# Antibody swaps against a bacterial four helix bundle protein

Target, a bacterial four helix bundle protein: MEENFQFDFEKLKVYQFALDLIDEIFEIYKKLPREYKYSLGDNLLRASLSIANNLAEGSGKRSRIERGRYYRTSSDSTRECISIFNVLKRQKLLEEEKYTELRRDGREITSMIRGLIDSL

Starting antibody Fv: VH: QVQLQESGPGLVKPSQTLSLTCSFSGFSLSTSASTVGWIRQPSGKGLEWLAHINVNDDKYYNPSLKSRLTISKDTSKNQVSLKITSVTAADTAVYFCAHDSNVYADEWYWGQGTLVTVSS VL: DIQMTQSTSSLSASVGDRVTITCRASQSVNDRVNWYQQKPGKAVKLLIYYYSNLQSGVPSRFSGSGSGTDYTLTISSLQQEDFATYFCQQYLSRRWTFGQGTKLEIK

Here is the predicted structure of the unmutated complex.
Amino acid sequence: MEENFQFDFEKLKVYQFALDLIDEIFEIYKKLPREYKYSLGDNLLRASLSIANNLAEGSGKRSRIERGRYYRTSSDSTRECISIFNVLKRQKLLEEEKYTELRRDGREITSMIRGLIDSL
Amino acid sequence: QVQLQESGPGLVKPSQTLSLTCSFSGFSLSTSASTVGWIRQPSGKGLEWLAHINVNDDKYYNPSLKSRLTISKDTSKNQVSLKITSVTAADTAVYFCAHDSNVYADEWYWGQGTLVTVSS
Amino acid sequence: DIQMTQSTSSLSASVGDRVTITCRASQSVNDRVNWYQQKPGKAVKLLIYYYSNLQSGVPSRFSGSGSGTDYTLTISSLQQEDFATYFCQQYLSRRWTFGQGTKLEIK
């Protein structure tokens, strides 16, 4: 058990999925034109990292109420990523197929977070 | 504590519709990110995923069988059902239902399976 | 669609042998691979989850490894009770897919 994962949040499926989304967001970031990279790109990276970090921090809280608060913040950060994807799509900086995939990923993450909160 | 149990007709005649029910306890498809799916195994052969359904009523089907499959849930009864139309001898198999909690990566649960034979 | 291929359908080995069973995905699965053991007439038993993590109650002689598209299940010293069929499963996509199975037989 301990030799598999060092921390309990690392076993969370939503945490693992958040890391996958961050990987995809790094690929998007690398391809952004310079005029968008250090504004929208940086905001997207920050929001995506917040998804994972709030899951990790929440798992360390002793109370159900505090755990729930951090998990809800993770869900909010996921919605922030979706909003930025909408902006990128409107600016033609994100292909339609990729955009559709990312929206499905965001919906999946928020659904998993709801399940995690309900399990408290 | 999570338990799943399959029920089906045992014997079905060719060209008829096969109806299967998975009854479960220890989780809900109304308040969690949970997924319930169907897998079958012909005698002496491998496992074939058929379909699954989640809390949001999102339905996913094996593309080679999609035209013949219908998955549904009854959240008030804690049941998931699968229908397979126009059955042939190739549909003879043990049918399993399985649950993925979508919370922790080690939370996969399977029923014992129910044998369905298609014979004229 | 992500296909999972277990190129070896049957493998003969003796008690005490080191056995390796392989599974290849048609595209990267980001380590979302489970390994199952199945004995005749029984439901599957989860052995390894998230490619390399040992399920509770599974003996430490079982291990999983791999990355990208290539994953392996290893039994370090085969025991009598380990003769069974082994399946890999991916769950990255919204469709679960299974390898064809590798039957491990006594030599």

The site is mostly helical, spanning target residues Q6 to E24 and E101 to S119, with numbering sequential along each chain. At the start, CDR-H3 forms backbone hydrogen bonds and salt bridges with target K11 and K13, while CDR-H2 meets target R107 and S111. The light chain reaches the target's N-terminal stretch, Q16, D20 and R104.

All structures and outcomes here are computed, and none has been confirmed by experiment. Each mutant is compared with the parent sequence, meaning the best design so far.

## CDR-L2 and CDR-L3

What happens with light-chain Y49K + Y50T?

The mutant is predicted to bind more weakly and is set aside. Light-chain Y49 rests against target K11, and light-chain Y50 against target F5 and Q16, but neither replacement keeps a stable contact. The salt bridge from heavy-chain D106 to target K11 also disappears. Lost aromatic surface is a likely cause, although the two swaps cannot be separated here.

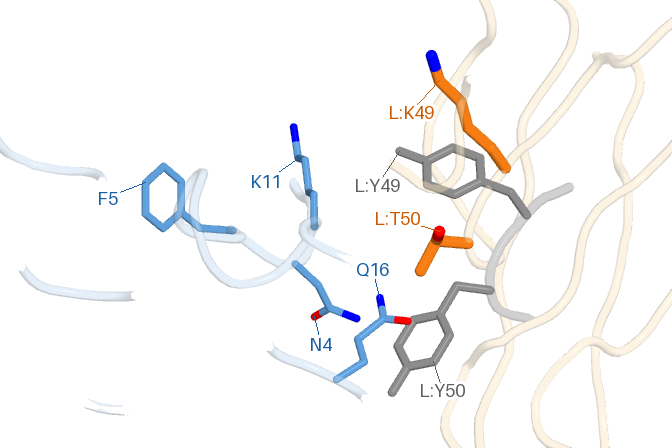
Light-chain Y49K + Y50T with target N4, F5, K11 and Q16, showing old side chains in gray, new ones in orange and target residues in blue. In every panel, a dashed line is a polar contact in that particular model; a bond that most other predictions lack is treated as absent in the text.

How does light-chain Y50S fare alone?

It ranks worse, so the tyrosine stays. Serine hydrogen bonds to target Q16 but gives up the ring's packing against target F5 and Q16. A small polar group seems a poor substitute for that broad surface.

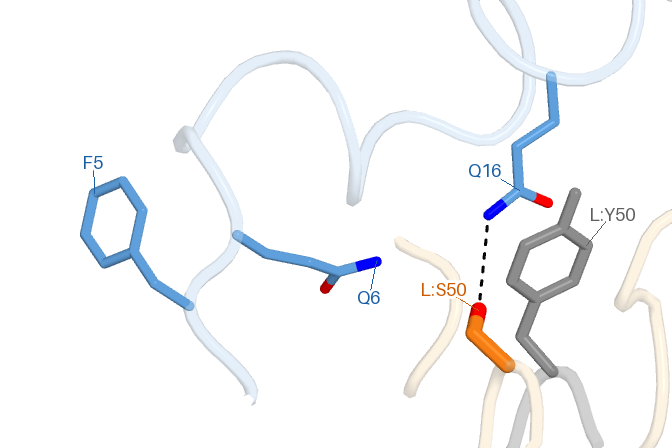
Light-chain Y50S with target F5, Q6 and Q16.

What does light-chain L92K + S93N do?

Predicted affinity rises, and both swaps enter the parent sequence. The old leucine only grazes target D20, the new lysine grazes target F17 and D20, and light-chain position 93 has no lasting contact before or after. A positive charge near the aspartate may help, but neither swap is tested alone. Elsewhere, heavy-chain D58 gains packing with target R104 and heavy-chain W108 with target K13, while heavy-chain D106 loses its salt bridge.

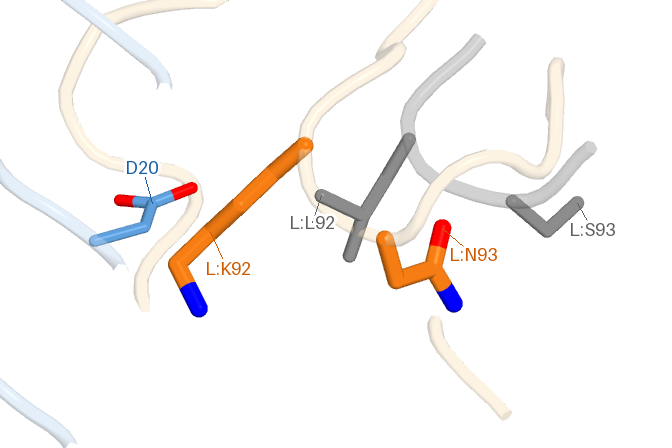
Light-chain L92K + S93N with target D20.

What follows from light-chain S52Q + N53L?

The mutant underperforms in silico and is dropped. In the parent sequence, light-chain S52 hydrogen bonds to target N4 and Q6, and light-chain N53 also bonds to target Q6. The new glutamine makes only a backbone hydrogen bond to target N4, and leucine simply lies against target Q6, whose amide appears to prefer polar partners.

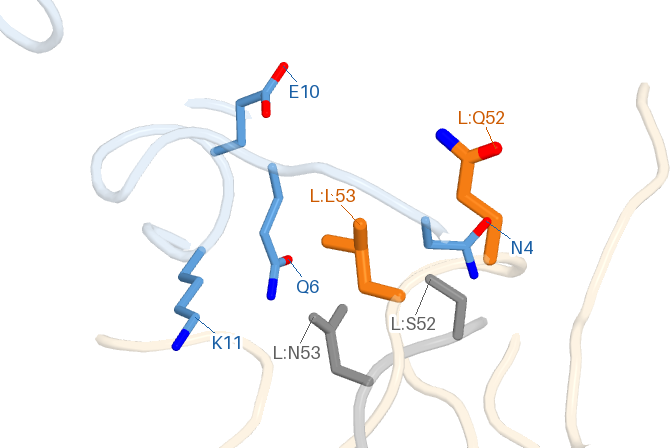
Light-chain S52Q + N53L with target N4, Q6, E10 and K11.

## Heavy-chain and light-chain loops around CDR-H3

What is the effect of heavy-chain A33T?

Predicted affinity falls sharply, and alanine is retained. Alanine sits against target M112, whereas threonine touches target S111, M112 and G115. Other contacts give way, including heavy-chain N102 with target M112 and heavy-chain D58 with target R104. The branched side chain may crowd a close fit against the helix.

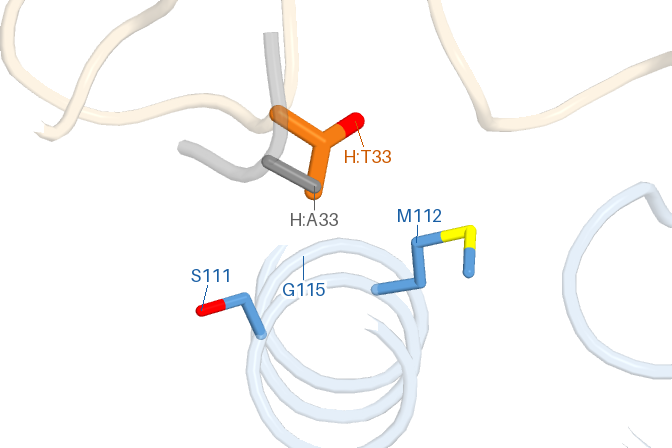
Heavy-chain A33T with target S111, M112 and G115.

How does light-chain Y91M compare?

Its predicted affinity is lower, so the parent sequence stands. Tyrosine leans on target K13 and hydrogen bonds to target Q16, while methionine holds neither. Heavy-chain W108 also loses its packing with target K13, suggesting that the tyrosine helps organize this patch.

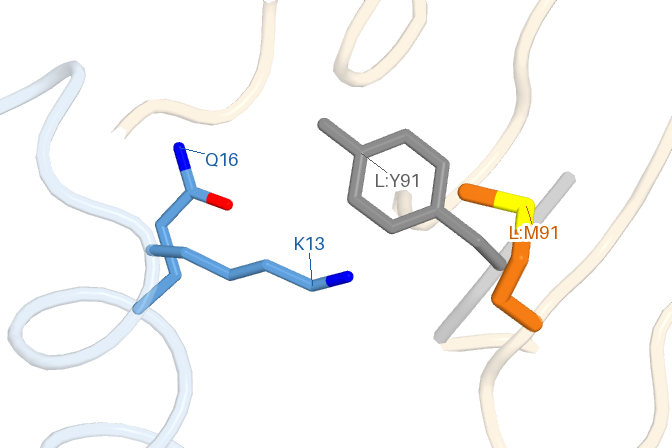
Light-chain Y91M with target K13 and Q16.

What about heavy-chain N56W + light-chain R94Y?

This mutant ranks worse and is not kept. Tryptophan covers target S111, R114 and G115 but loses the asparagine's hydrogen bond to target S111 and its packing with target R107. Tyrosine contacts target F17, R104 and E108 and hydrogen bonds to target D105, replacing the arginine's salt bridges to target D105 and E108. The added aromatic surface apparently fails to repay the lost polar pairings, though either swap could be responsible.

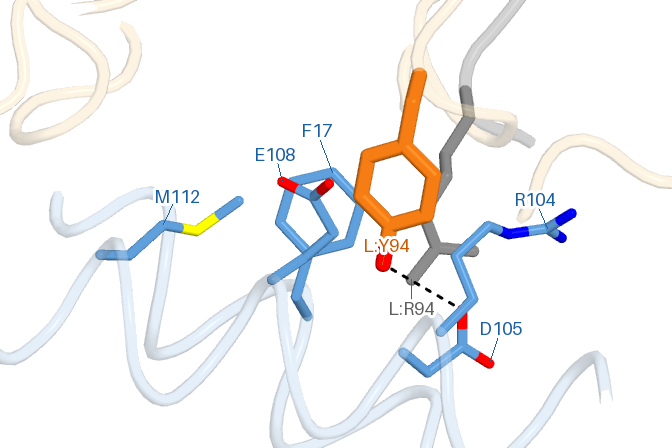
Light-chain R94Y with target F17, R104, D105, E108 and M112.

How does the design respond to light-chain N53D?

It is predicted to bind far more weakly, and asparagine stays. Both side chains hydrogen bond to target Q6, although neighboring light-chain S52 loses its bond to that residue and heavy-chain D58 loses its packing with target R104. The contacts do not explain so large a drop. One possibility is that the new negative charge sits poorly near target E10.

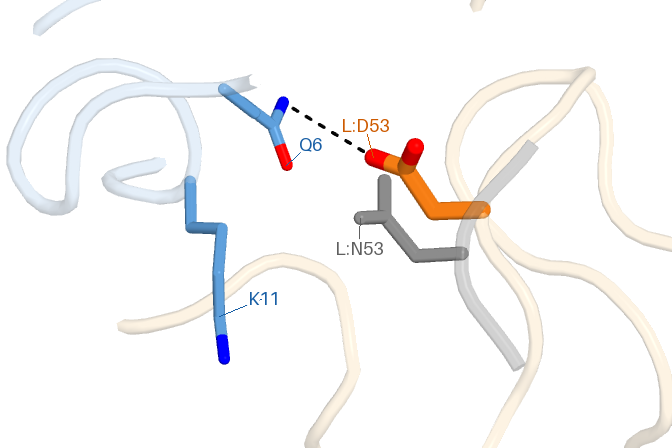
Light-chain N53D with target Q6 and K11.

## CDR-H3, CDR-L1 and CDR-H2

What comes of heavy-chain Y104R?

The mutant outperforms the parent sequence in silico and replaces it. Tyrosine packs against target L12, while arginine only brushes target K11, L12, K13, L116 and S119. These faint contacts offer no clear reason for the gain.

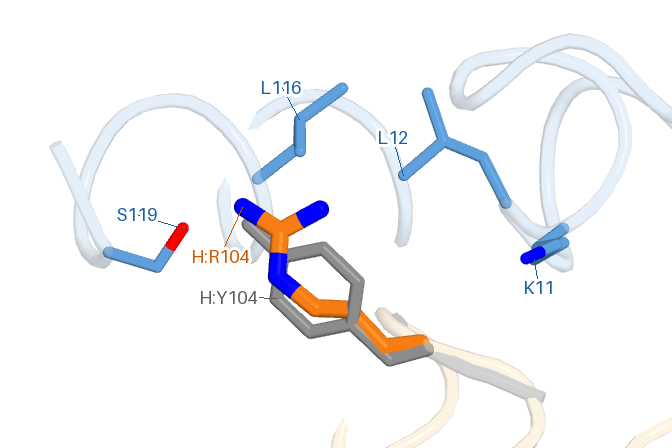
Heavy-chain Y104R with target K11, L12, L116 and S119.

And light-chain R32S?

It is predicted to bind more tightly and is carried forward. Arginine lies along target Q16, hydrogen bonds to its backbone and forms a salt bridge with target D20. Serine hardly reaches target Q16, but hydrogen bonds appear between light-chain N30 and target D23 and between heavy-chain N54 and target E108. Removing the long, charged side chain may let other contacts settle into place.

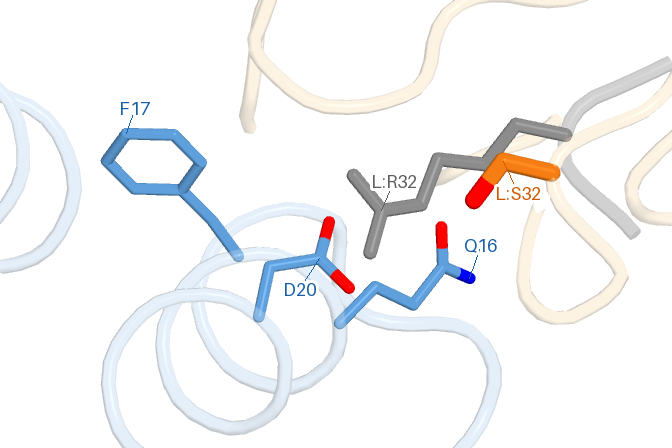
Light-chain R32S with target Q16, F17 and D20.

Where does heavy-chain R104K + A105P rank?

It ranks about the same, and the parent sequence is kept. Lysine loses the arginine's glancing contacts. Proline still rests against target K11 but, lacking an amide hydrogen, loses the alanine's backbone hydrogen bond to it. The backbone bond from heavy-chain V103 to target K13 also goes. New packing between light-chain N53 and target K11 may partly compensate.

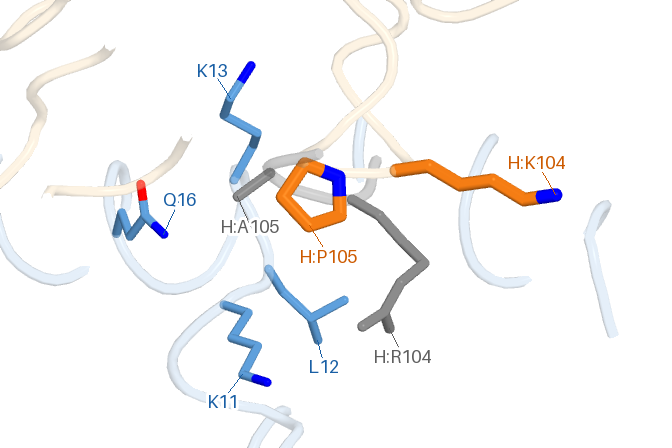
Heavy-chain R104K + A105P with target K11, L12, K13 and Q16.

What does heavy-chain N54W do?

Predicted affinity is essentially unchanged, and the swap is not adopted. The asparagine's hydrogen bond to target E108 gives way to tryptophan packing against target E108 and M112. Heavy-chain Y60 gains packing with target E108 as light-chain R94 loses it, so the exchanges seem to balance.

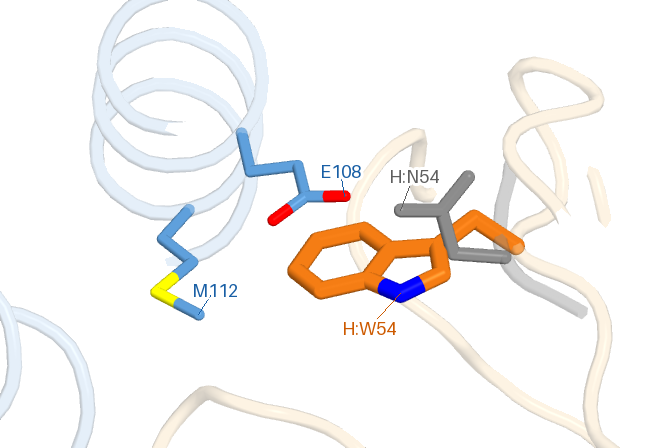
Heavy-chain N54W with target E108 and M112.

How does heavy-chain N102S + light-chain S32Q fare?

Predicted affinity is higher, and this becomes the parent sequence. Heavy-chain position 102 touches target M112 with either side chain. The light-chain glutamine reaches farther than serine, lying against target Q16 and hydrogen bonding to target D20 without the original arginine's charge. Target K13 gains packing from heavy-chain D100 and backbone hydrogen bonds with heavy-chain R104 and E107, while losing packing from light-chain Y91. Neither swap can be credited alone.

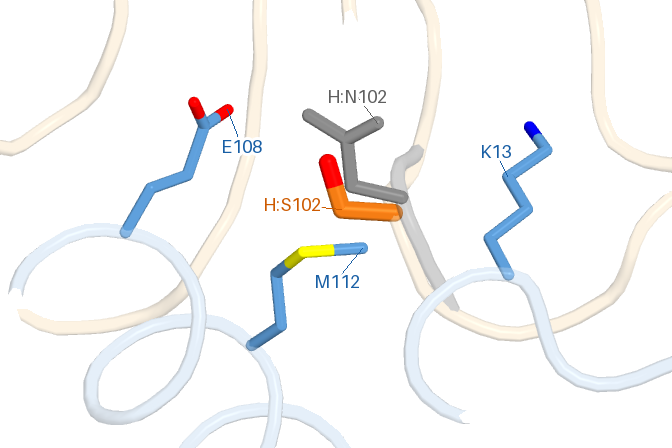
Heavy-chain N102S with target K13, E108 and M112.

## The patches around target Q6 and K13

What happens with light-chain S52P?

Predicted affinity falls, so serine remains. Proline has no hydroxyl to bond with target Q6 and only skims target N4. Some CDR-H3 contacts with target K11 and K13 are lost too. As with the earlier glutamine at this position, a lower ranking accompanies the loss of the bond to target Q6.

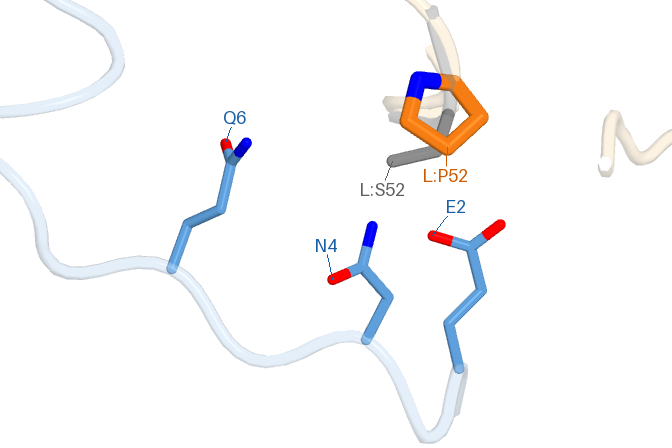
Light-chain S52P with target E2, N4 and Q6.

What is the effect of light-chain Y91R?

The mutant ranks far worse and is discarded. The tyrosine's hydrogen bond to target Q16 vanishes, and arginine brings a positive charge close to target K13. Heavy-chain R104 and E107 lose their backbone bonds to that lysine. Repulsion plausibly adds to the cost of removing tyrosine, already seen with methionine.

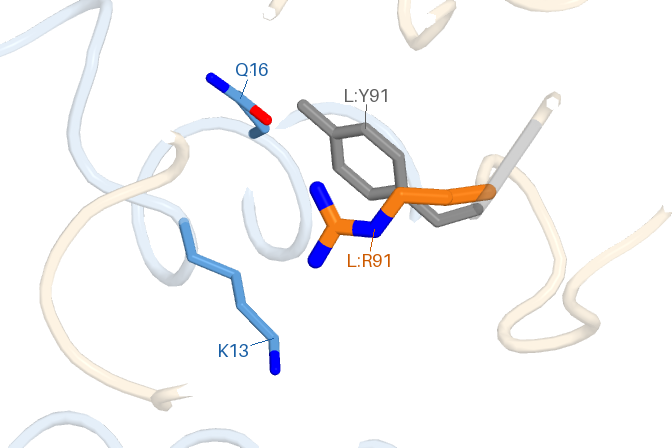
Light-chain Y91R with target K13 and Q16.

What if heavy-chain R104Y restores the starting residue?

Predicted affinity stays about level, and arginine is kept. Tyrosine preserves the backbone hydrogen bond to target K13, rests against target L12 and hydrogen bonds to target S119. The arginine's earlier advantage may therefore depend on the surrounding sequence.

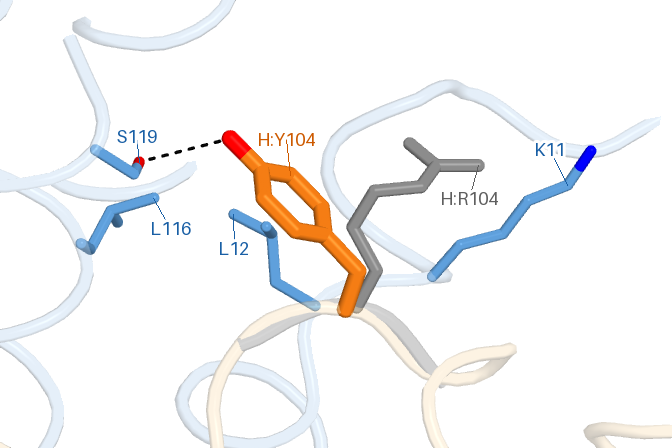
Heavy-chain R104Y with target K11, L12, L116 and S119.

## The whole interface

The best design carries heavy-chain N102S + Y104R and light-chain R32Q + L92K + S93N. It ranks far better than the start, and its interface is predicted with confidence.

Its sequence: VH: QVQLQESGPGLVKPSQTLSLTCSFSGFSLSTSASTVGWIRQPSGKGLEWLAHINVNDDKYYNPSLKSRLTISKDTSKNQVSLKITSVTAADTAVYFCAHDSSVRADEWYWGQGTLVTVSS VL: DIQMTQSTSSLSASVGDRVTITCRASQSVNDQVNWYQQKPGKAVKLLIYYYSNLQSGVPSRFSGSGSGTDYTLTISSLQQEDFATYFCQQYKNRRWTFGQGTKLEIK

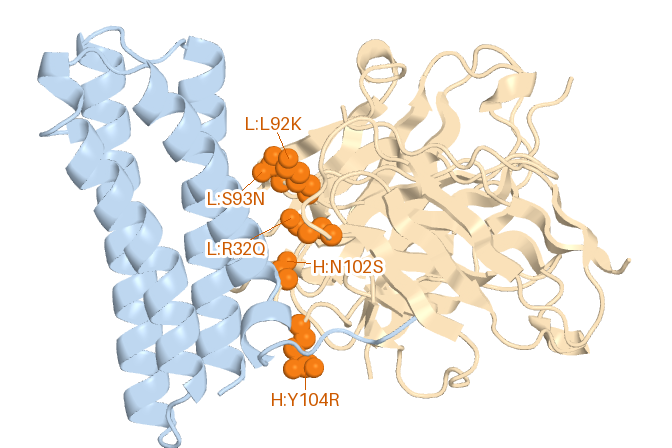
The final complex, with the target in pale blue, the binder in pale orange and side chains that differ from the start as orange spheres.

What does this target want from a binder?

The predictions favor a CDR-H3 whose backbone pairs with target K11 and K13, with heavy-chain D100 supplying a negative charge to the latter. On the light chain, they favor tyrosines at positions 50 and 91 beside target Q16, and neutral, polar S52 and N53 facing target Q6. Near target D20, they favor a neutral polar side chain at light-chain position 32, along with the light-chain K92 and N93 pair.

Along the target's C-terminal helix, the preferred design keeps heavy-chain A33 small, heavy-chain N56 bonded to target S111, and salt bridges from heavy-chain D58 to target R107 and light-chain R94 to target E108. Heavy-chain positions 54 and 104 tolerate quite different side chains.

The predictions weigh most heavily against a branched residue at heavy-chain position 33, an acid at light-chain position 53 and a positive charge at light-chain position 91. Swapping polar partners for large aromatics brings no predicted gain in these mutants, even where it adds contact.